# Designing a minibinder against an Ig-like domain of *Scleropages formosus*

## The target and its site

The target is an Ig-like domain-containing protein from the fish *Scleropages formosus*; the chain used here may be one domain of it.

Target sequence: MSHSGQYSARVANTDGVRPVTVTLCVTKPVYGLLGADVELDPDVSETLFDISWQRGRYFVAMWNRDIAEHDYYGRCETGEQCDLNNSTGVLVMKGLKAEDEGRYLAKINRKTPLMGLDLIPLKPVSKPIVTTSCNETQCLLVCVGEETKHTKYSWKENDETVKEGNTLTVEKSGEQSKSYTCVFSNPKSEEHSDPLTEMDLFPGQWFI

The site spans strands and loops. Tyr58, Phe59, Met62 and Tyr73 offer a largely nonpolar, aromatic surface. Around it lie acidic residues (Asp50, Asp66, Glu69, Asp71, Glu77) and basic ones (Arg57, Lys107, Arg110).

The binder is a 74-residue helical minibinder that meets this site with helix 3, helix 4 and the loop between them.

Starting design: MSSKLSEEDKEEIAEQAKQFFEEEGKEFDEEEFLEFLDGVKDPKRVRRLFKNLRQGIGSRKDALTLLEQFMKKN

This is the structural model for those sequences.
Amino acid sequence: MSHSGQYSARVANTDGVRPVTVTLCVTKPVYGLLGADVELDPDVSETLFDISWQRGRYFVAMWNRDIAEHDYYGRCETGEQCDLNNSTGVLVMKGLKAEDEGRYLAKINRKTPLMGLDLIPLKPVSKPIVTTSCNETQCLLVCVGEETKHTKYSWKENDETVKEGNTLTVEKSGEQSKSYTCVFSNPKSEEHSDPLTEMDLFPGQWFI
Amino acid sequence: MSSKLSEEDKEEIAEQAKQFFEEEGKEFDEEEFLEFLDGVKDPKRVRRLFKNLRQGIGSRKDALTLLEQFMKKN
């Protein structure tokens, strides 16, 4: 699915034709919880003499061996907001904020980066609520959480995931302690509904 | 570290900054820029900036971006 590299094209205008290099950069998501620290890892193993991180076209963190001091800009301006590791190129961004969202590129040893990181700040999910709609033999369970485009639902029967999605139809099986839980999650957080047993769903119809 | 930027340093820095602005079609006020340099509390930061720019930081557009960010910060 990924395509990265440099491509050349020609652009013609009133001043003539000139070559233009187009870099198609593969990106991957990096998720972080709001208020927590996040690591942006350039995934390199070479010896580093020059590191720069940019969000879009704007610089956030820089270091090179000859200068030997870090320079921080933008969200990283104080140095206490970010920490750049000179050995790995990893940038730690402290106390993640929603406005930190964006595409980050690391230029390692002055080389064009092959991969960008799409930083996606996330709010921790809240506990979901389950509503039920039952007859004598089955219940429809509907799970509702505070949805975003990064949230998803699944269902556990006892401890095993049995369905993806926000609804589950439960058939009466006769096992009173069988338990159902909605799991509501995003890539960095997860919450569970209060469990419901078959006894909860089909009261008054069980033999001891 | 003690030293204020020398007049020669300031002139060299201003010439480089002018070049970055003009290549991008942006206005450059040399007098305003020289006053900015005199107002920087830590001249080591200016020296680091221009050492980075001389070593190559990427495209000319990247260099101007860094310069603009530095001026806004300081």

The structures and binding effects described here are all computed, and only experiments could confirm them.

## Helix 3 and the loop that follows

The first variant carries Phe50Tyr, on helix 3 of the binder. Phe50 makes no steady contact with the target. The variant is expected to be a stronger binder than the starting design and becomes the parent. Tyr50 makes no steady contact either; the visible change is at binder Lys44, which now packs against target Glu69 and forms a salt bridge with it. How the replacement at position 50 leads to this is not clear from the contacts.

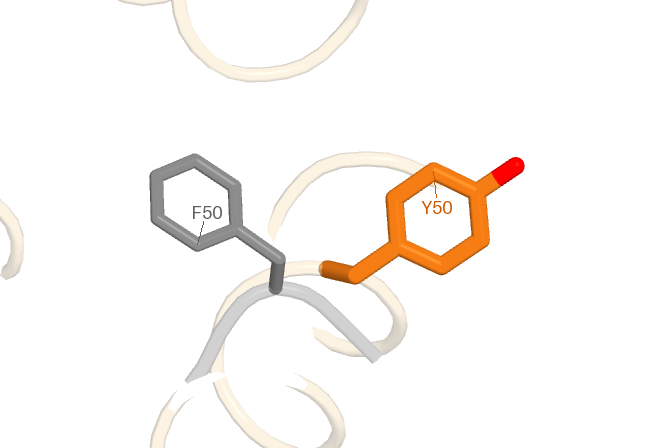
Close-up of Phe50Tyr, with the old side chain in gray and the new one in orange; no target residue, which would be blue, is close enough to be drawn. Each close-up shows one of several predicted models, with close polar atoms joined by dashes; the text follows the consensus of the predictions, so the two can differ.

The next variant combines Gln55Met + Leu66Val. In the parent, Gln55 on helix 3 hydrogen-bonds to target Arg110 and packs against it, while Leu66 on helix 4 rests on Phe59, Met62 and Tyr73. By the score this variant is far inferior, and the parent stays. Met55 reaches Asn64 and Asp66 but bonds to Arg110 only through its backbone, and Val66 keeps only Phe59. A likely reason is that one side chain loses its polarity and the other its reach, though the two effects cannot be separated.

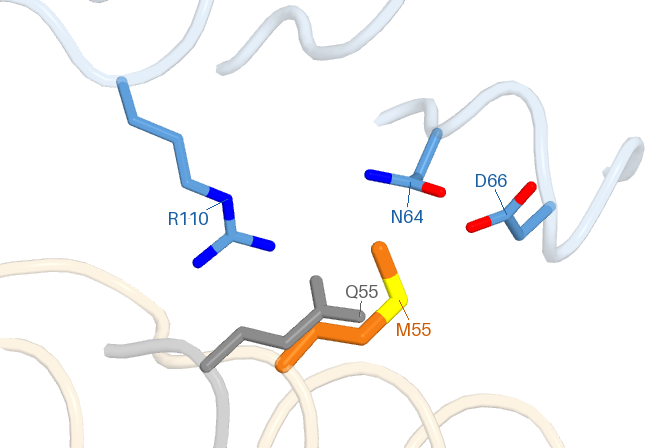
Close-up of Gln55Met beside target residues Asn64, Asp66 and Arg110.

Gly58Arg changes the loop between the helices, where Gly58 has only marginal contact with target Lys107. The variant is predicted to bind about as well as the parent, which is kept. Arg58 forms a salt bridge with Asp50, but Lys44 loses its packing on Glu69, Gln55 its hydrogen bond to Arg110, and Ile57 its packing on Phe59. The new charge pair probably does no more than offset those losses.

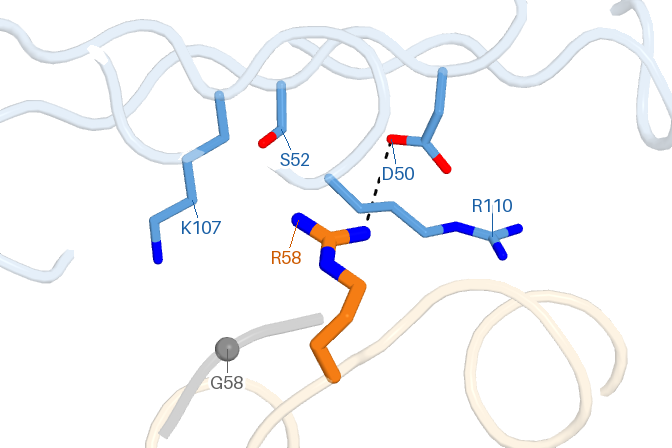
Close-up of Gly58Arg, with target residues Asp50, Ser52, Lys107 and Arg110.

## The face of helix 4

Three replacements arrive together on helix 4: Thr65Tyr + Leu66Phe + Gln69Tyr. Thr65 hydrogen-bonds to target Arg57 and packs on Tyr58. Leu66 covers Phe59, Met62 and Tyr73. Gln69 packs on Tyr58, Phe59 and Tyr73, and its side chain hydrogen-bonds to the backbone of Phe59. The variant is expected to be a far weaker binder, so the parent remains. Its predicted placement on the target is not reliable, so new contacts cannot be read. Three bulky aromatics may simply be too much for this face, but no single one can be blamed.

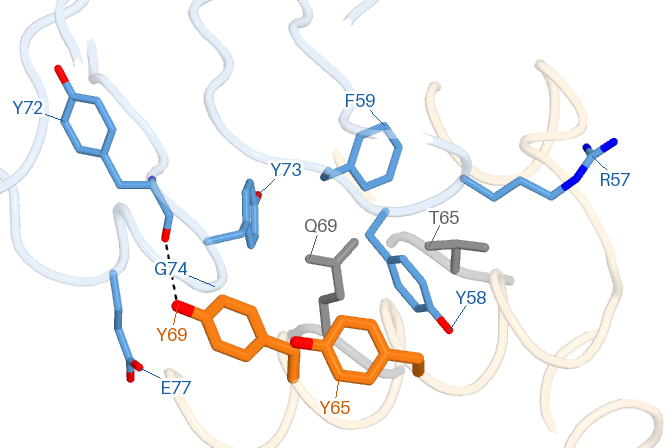
Close-up of Thr65Tyr and Gln69Tyr near target residues Arg57, Tyr58, Phe59, Tyr72, Tyr73, Gly74 and Glu77.

Gln69Val then tests position 69 alone, replacing the same glutamine and its contacts with Tyr58, Phe59 and Tyr73. Again the variant is far inferior by the score, and the parent is unchanged. The model gives no trustworthy pose for Val69. What is certain is that valine's side chain cannot hydrogen-bond to the backbone of Phe59, and that loss plausibly matters.

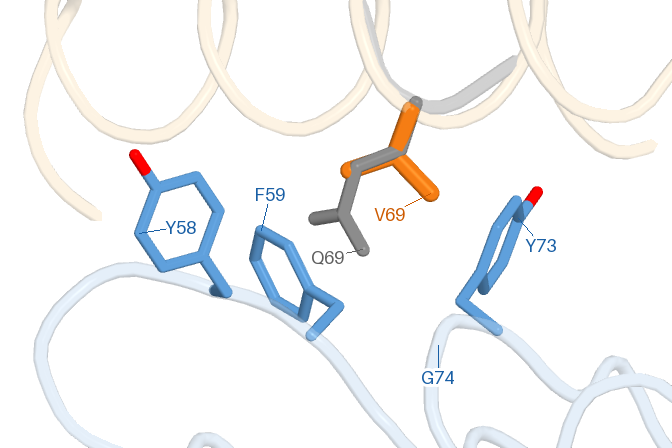
Close-up of Gln69Val, laid onto the pose of the earlier design, with target residues Tyr58, Phe59, Tyr73 and Gly74.

## Helix 3 beside Ile67 and the acidic loop

Another triple variant sits on helix 3: Arg47Gln + Lys51Val + Arg54Lys. Of the old residues, only Lys51 touches the target steadily, packing on Ile67. The variant is superior by the score and becomes the new parent. Val51 still packs on Ile67, while Gln47 and Lys54 make no steady contact. A nonpolar side chain against isoleucine is a reasonable explanation, but the replacements are not tested separately.

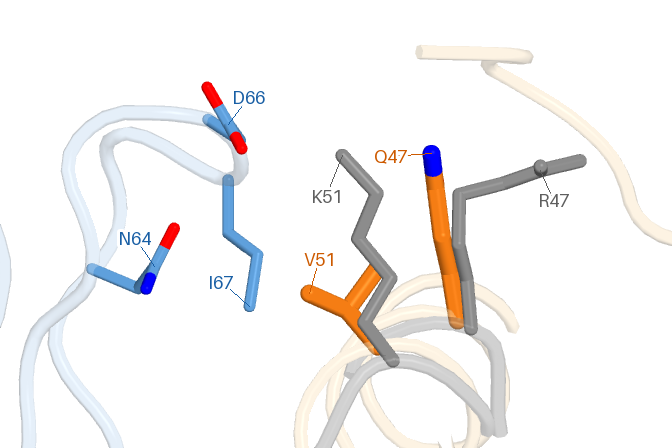
Close-up of Arg47Gln and Lys51Val near target residues Asn64, Asp66 and Ile67.

Arg48Glu reverses a charge on the same helix. Arg48 packs on target Ile67 and Asp71 and forms salt bridges with Glu69 and Asp71. With glutamate there, the variant is predicted to be a much weaker binder, and the parent holds. Glu48 turns to Lys107 instead, and contacts elsewhere disappear: Val51 with Ile67, Gln55 with Arg110, Thr65 with Arg57. Asp62 does gain a salt bridge with Arg57. The likely cause is that a negative charge is repelled by Glu69 and Asp71.

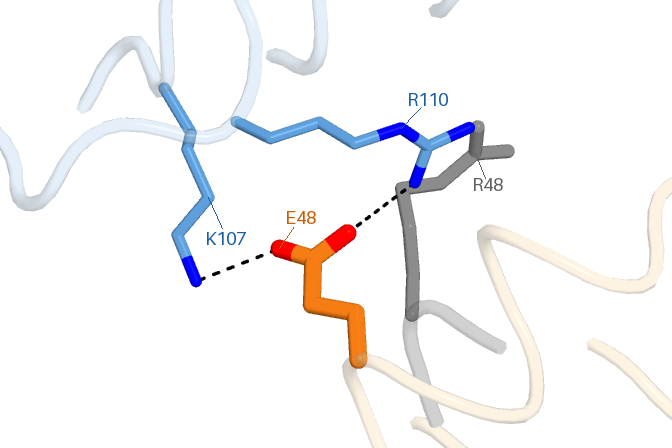
Close-up of Arg48Glu, with the old binder laid onto the new pose and target residues Lys107 and Arg110 shown.

## The end of helix 4 and the C-terminal tail

Phe70Lys lies near the end of helix 4, where Phe70 only grazes target Tyr73. The variant is far inferior by the score, and the parent stays in place. Yet Lys70 appears to gain: a salt bridge with Asp71, plus a hydrogen bond to Tyr73 and packing against it. The interface contacts therefore do not explain the result, and they warn against judging a replacement by counting new bonds.

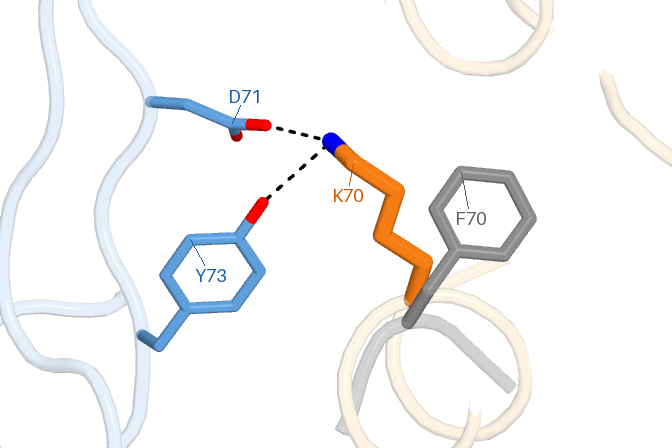
Close-up of Phe70Lys with target residues Asp71 and Tyr73.

Leu66Trp + Lys73Ser pairs a helix 4 position with one in the tail. Leu66 packs on Phe59, Met62 and Tyr73. Lys73 forms a salt bridge with Asp71, hydrogen-bonds to the backbone of Tyr72, and packs on Tyr73 and Glu77. This variant is expected to bind more strongly and becomes the parent. Trp66 keeps all three of leucine's neighbors and adds a hydrogen bond to Tyr73, whereas Ser73 retains only packing on Tyr73. A larger aromatic side chain plausibly suits this aromatic patch, although this variant alone cannot divide the credit.

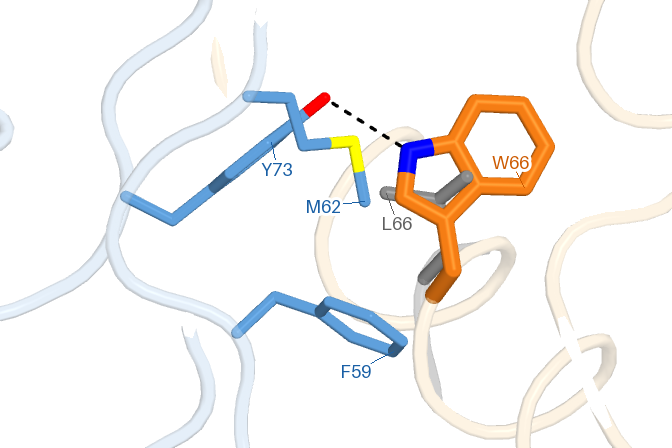
Close-up of Leu66Trp against target residues Phe59, Met62 and Tyr73.

## Both helices and their connection

Lys44Met + Gly56Ser + Asp62Glu touches helix 3, the loop and helix 4 at once. Lys44 packs on target Glu69; Gly56 hydrogen-bonds to Arg110 through its backbone; Asp62 hydrogen-bonds to Gln54, packs on Phe59 and forms a salt bridge with Lys107. The variant is inferior by the score, so the parent is retained. Met44 shifts to Ala68, Ser56 keeps the backbone bond, and Glu62 keeps only the salt bridge. Arg48 also loses Met62. The lost contacts around Asp62 may contribute, but the effects are mixed.

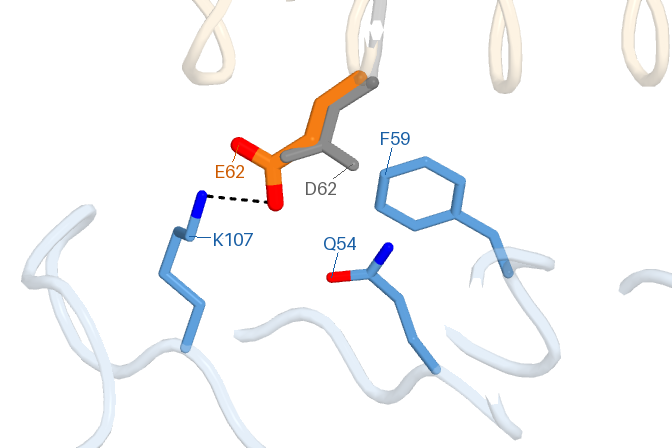
Close-up of Asp62Glu with target residues Gln54, Phe59 and Lys107.

Lys44Pro + Phe70Leu revisits two positions. Lys44 packs on Glu69, and Phe70 still has only slight contact with Tyr73. The prediction is a far weaker binder, leaving the parent as it is. No dependable pose emerges, so the contacts of Pro44 and Leu70 are unknown. Proline has no charge to offer Glu69, which may be part of the cause, but the pair cannot be untangled.

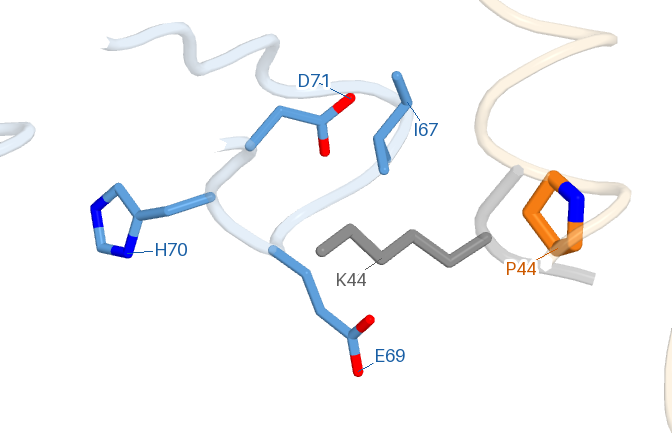
Close-up of Lys44Pro, laid onto the pose of the earlier design, near target residues Ile67, Glu69, His70 and Asp71.

## The tail and the connecting loop

Val40Ile + Ser73Lys joins a loop residue without steady target contact to the tail residue that packs on Tyr73. The variant scores level with the parent, which is not replaced. Ile40 still touches nothing steadily. Lys73 regains the salt bridge with Asp71 and the hydrogen bond to the backbone of Tyr72, but Arg48 no longer packs on Asp71, and binder Lys61 now sits near the like charge of Arg57. Gains and losses probably cancel.

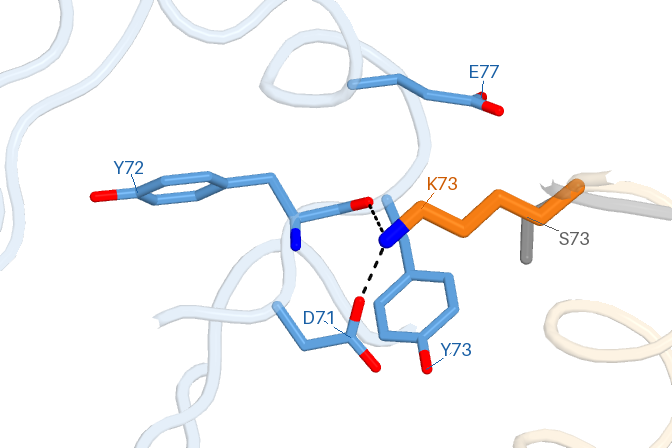
Close-up of Ser73Lys, made alongside Val40Ile, with target residues Asp71, Tyr72, Tyr73 and Glu77.

Gly56Gln tests the loop by itself, at the glycine whose backbone hydrogen-bonds to Arg110. The variant is predicted to be a weaker binder, and the parent carries on. Gln56 keeps that backbone bond, and Gln55 adds one of its own, while Arg48 loses its packing on Met62. These small shifts do not clearly account for the result.

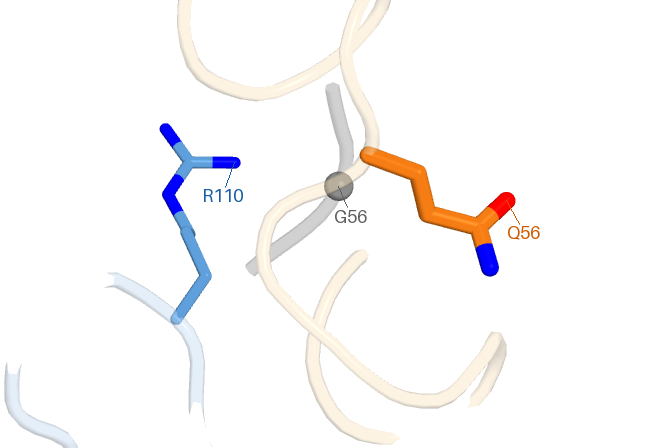
Close-up of Gly56Gln beside target residue Arg110.

Ser73Lys now stands alone, replacing the serine that packs on Tyr73. There is no meaningful difference by the score, and the parent stays. Lys73 again pairs with Asp71 and bonds to the backbone of Tyr72, while Arg48 again gives up its packing on Asp71. One basic residue probably gains at Asp71 what another loses.

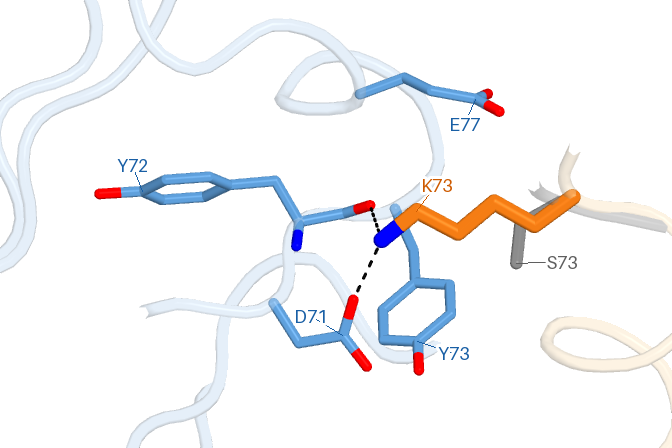
Close-up of Ser73Lys as a single replacement, with target residues Asp71, Tyr72, Tyr73 and Glu77.

Gln55Asn + Gly56Leu + Ser73Lys changes three known contact points: Gln55 and Gly56 at Arg110, and Ser73 at Tyr73. The variant is expected to match the parent, which is kept. Asn55 still hydrogen-bonds to Arg110 and adds Asp50; Leu56 packs on Phe59 but loses its backbone bond; Lys73 recovers its polar contacts. Against this, Ile57 loses Phe59 and Met62. The exchange looks balanced, perhaps because position 55 stays polar.

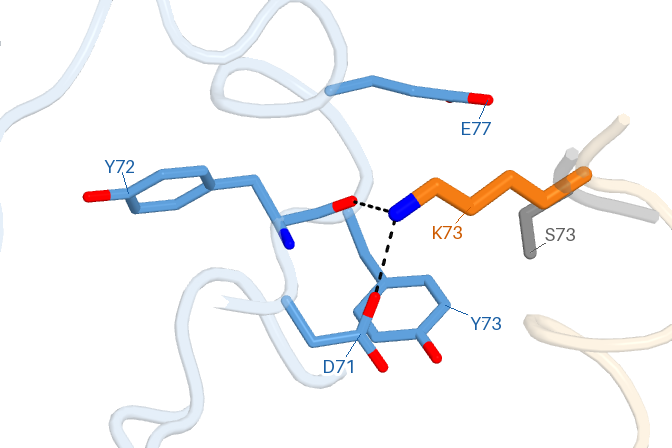
Close-up of Ser73Lys, made alongside Gln55Asn and Gly56Leu, with target residues Asp71, Tyr72, Tyr73 and Glu77.

## Helix 3 beside Asp66

Gln47Met + Val51Glu returns to helix 3. Gln47 has only light contact with target Asp66 and Ile67, while Val51 packs on Asn64 and Ile67. The variant is far inferior by the score, and the parent stands. Met47 packs on Ile67, and Glu51 forms a salt bridge with Arg110 but lies close to Asp66. Repulsion between those two acids is a likely contributor, though both positions change together.

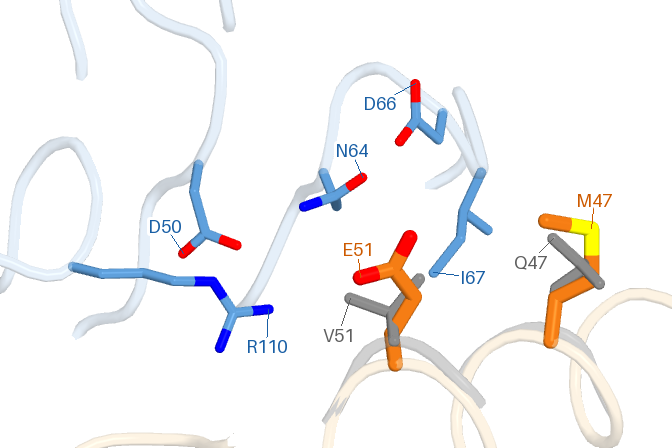
Close-up of Gln47Met and Val51Glu with target residues Asp50, Asn64, Asp66, Ile67 and Arg110.

## The design that results

The best design carries Arg47Gln + Phe50Tyr + Lys51Val + Arg54Lys + Leu66Trp + Lys73Ser, and is predicted to be a far stronger binder than the starting design.

Final design: MSSKLSEEDKEEIAEQAKQFFEEEGKEFDEEEFLEFLDGVKDPKRVQRLYVNLKQGIGSRKDALTWLEQFMKSN

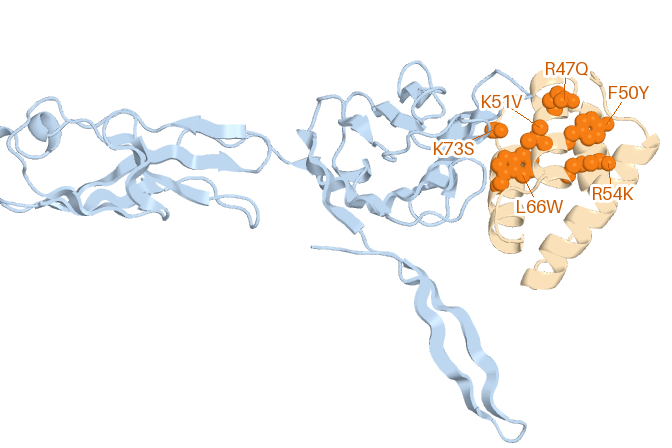
The whole final complex, with the target in pale blue, the binder in pale orange, and the side chains that differ from the starting design as orange spheres.

## What this target wants from a binder

On helix 4, the predictions favor a large side chain at position 66, over Phe59, Met62 and Tyr73. Tryptophan looks best: returning position 73 to lysine changes little, so the gain seen with Leu66Trp + Lys73Ser probably belongs mostly to Trp66. Bulk is not welcome everywhere, since the variant with three new aromatics fares badly. Position 69 favors glutamine, which both packs and hydrogen-bonds. Phe70 is best left alone, although its contacts do not show why.

On helix 3, position 48 calls for a positive charge facing Glu69 and Asp71. Position 51 seems to prefer a small nonpolar residue beside Ile67, and an acid near Asp66 is a risk. Position 55 appears to need a polar side chain for Arg110; glutamine and asparagine both serve. Lys44 and Asp62 are sensibly kept, though their replacements were tested only in combination.

In the loop, Gly56 is the safer choice, while position 73 in the tail tolerates serine or lysine. Above all, the predictions favor keeping contacts that already work over adding a new salt bridge at their expense.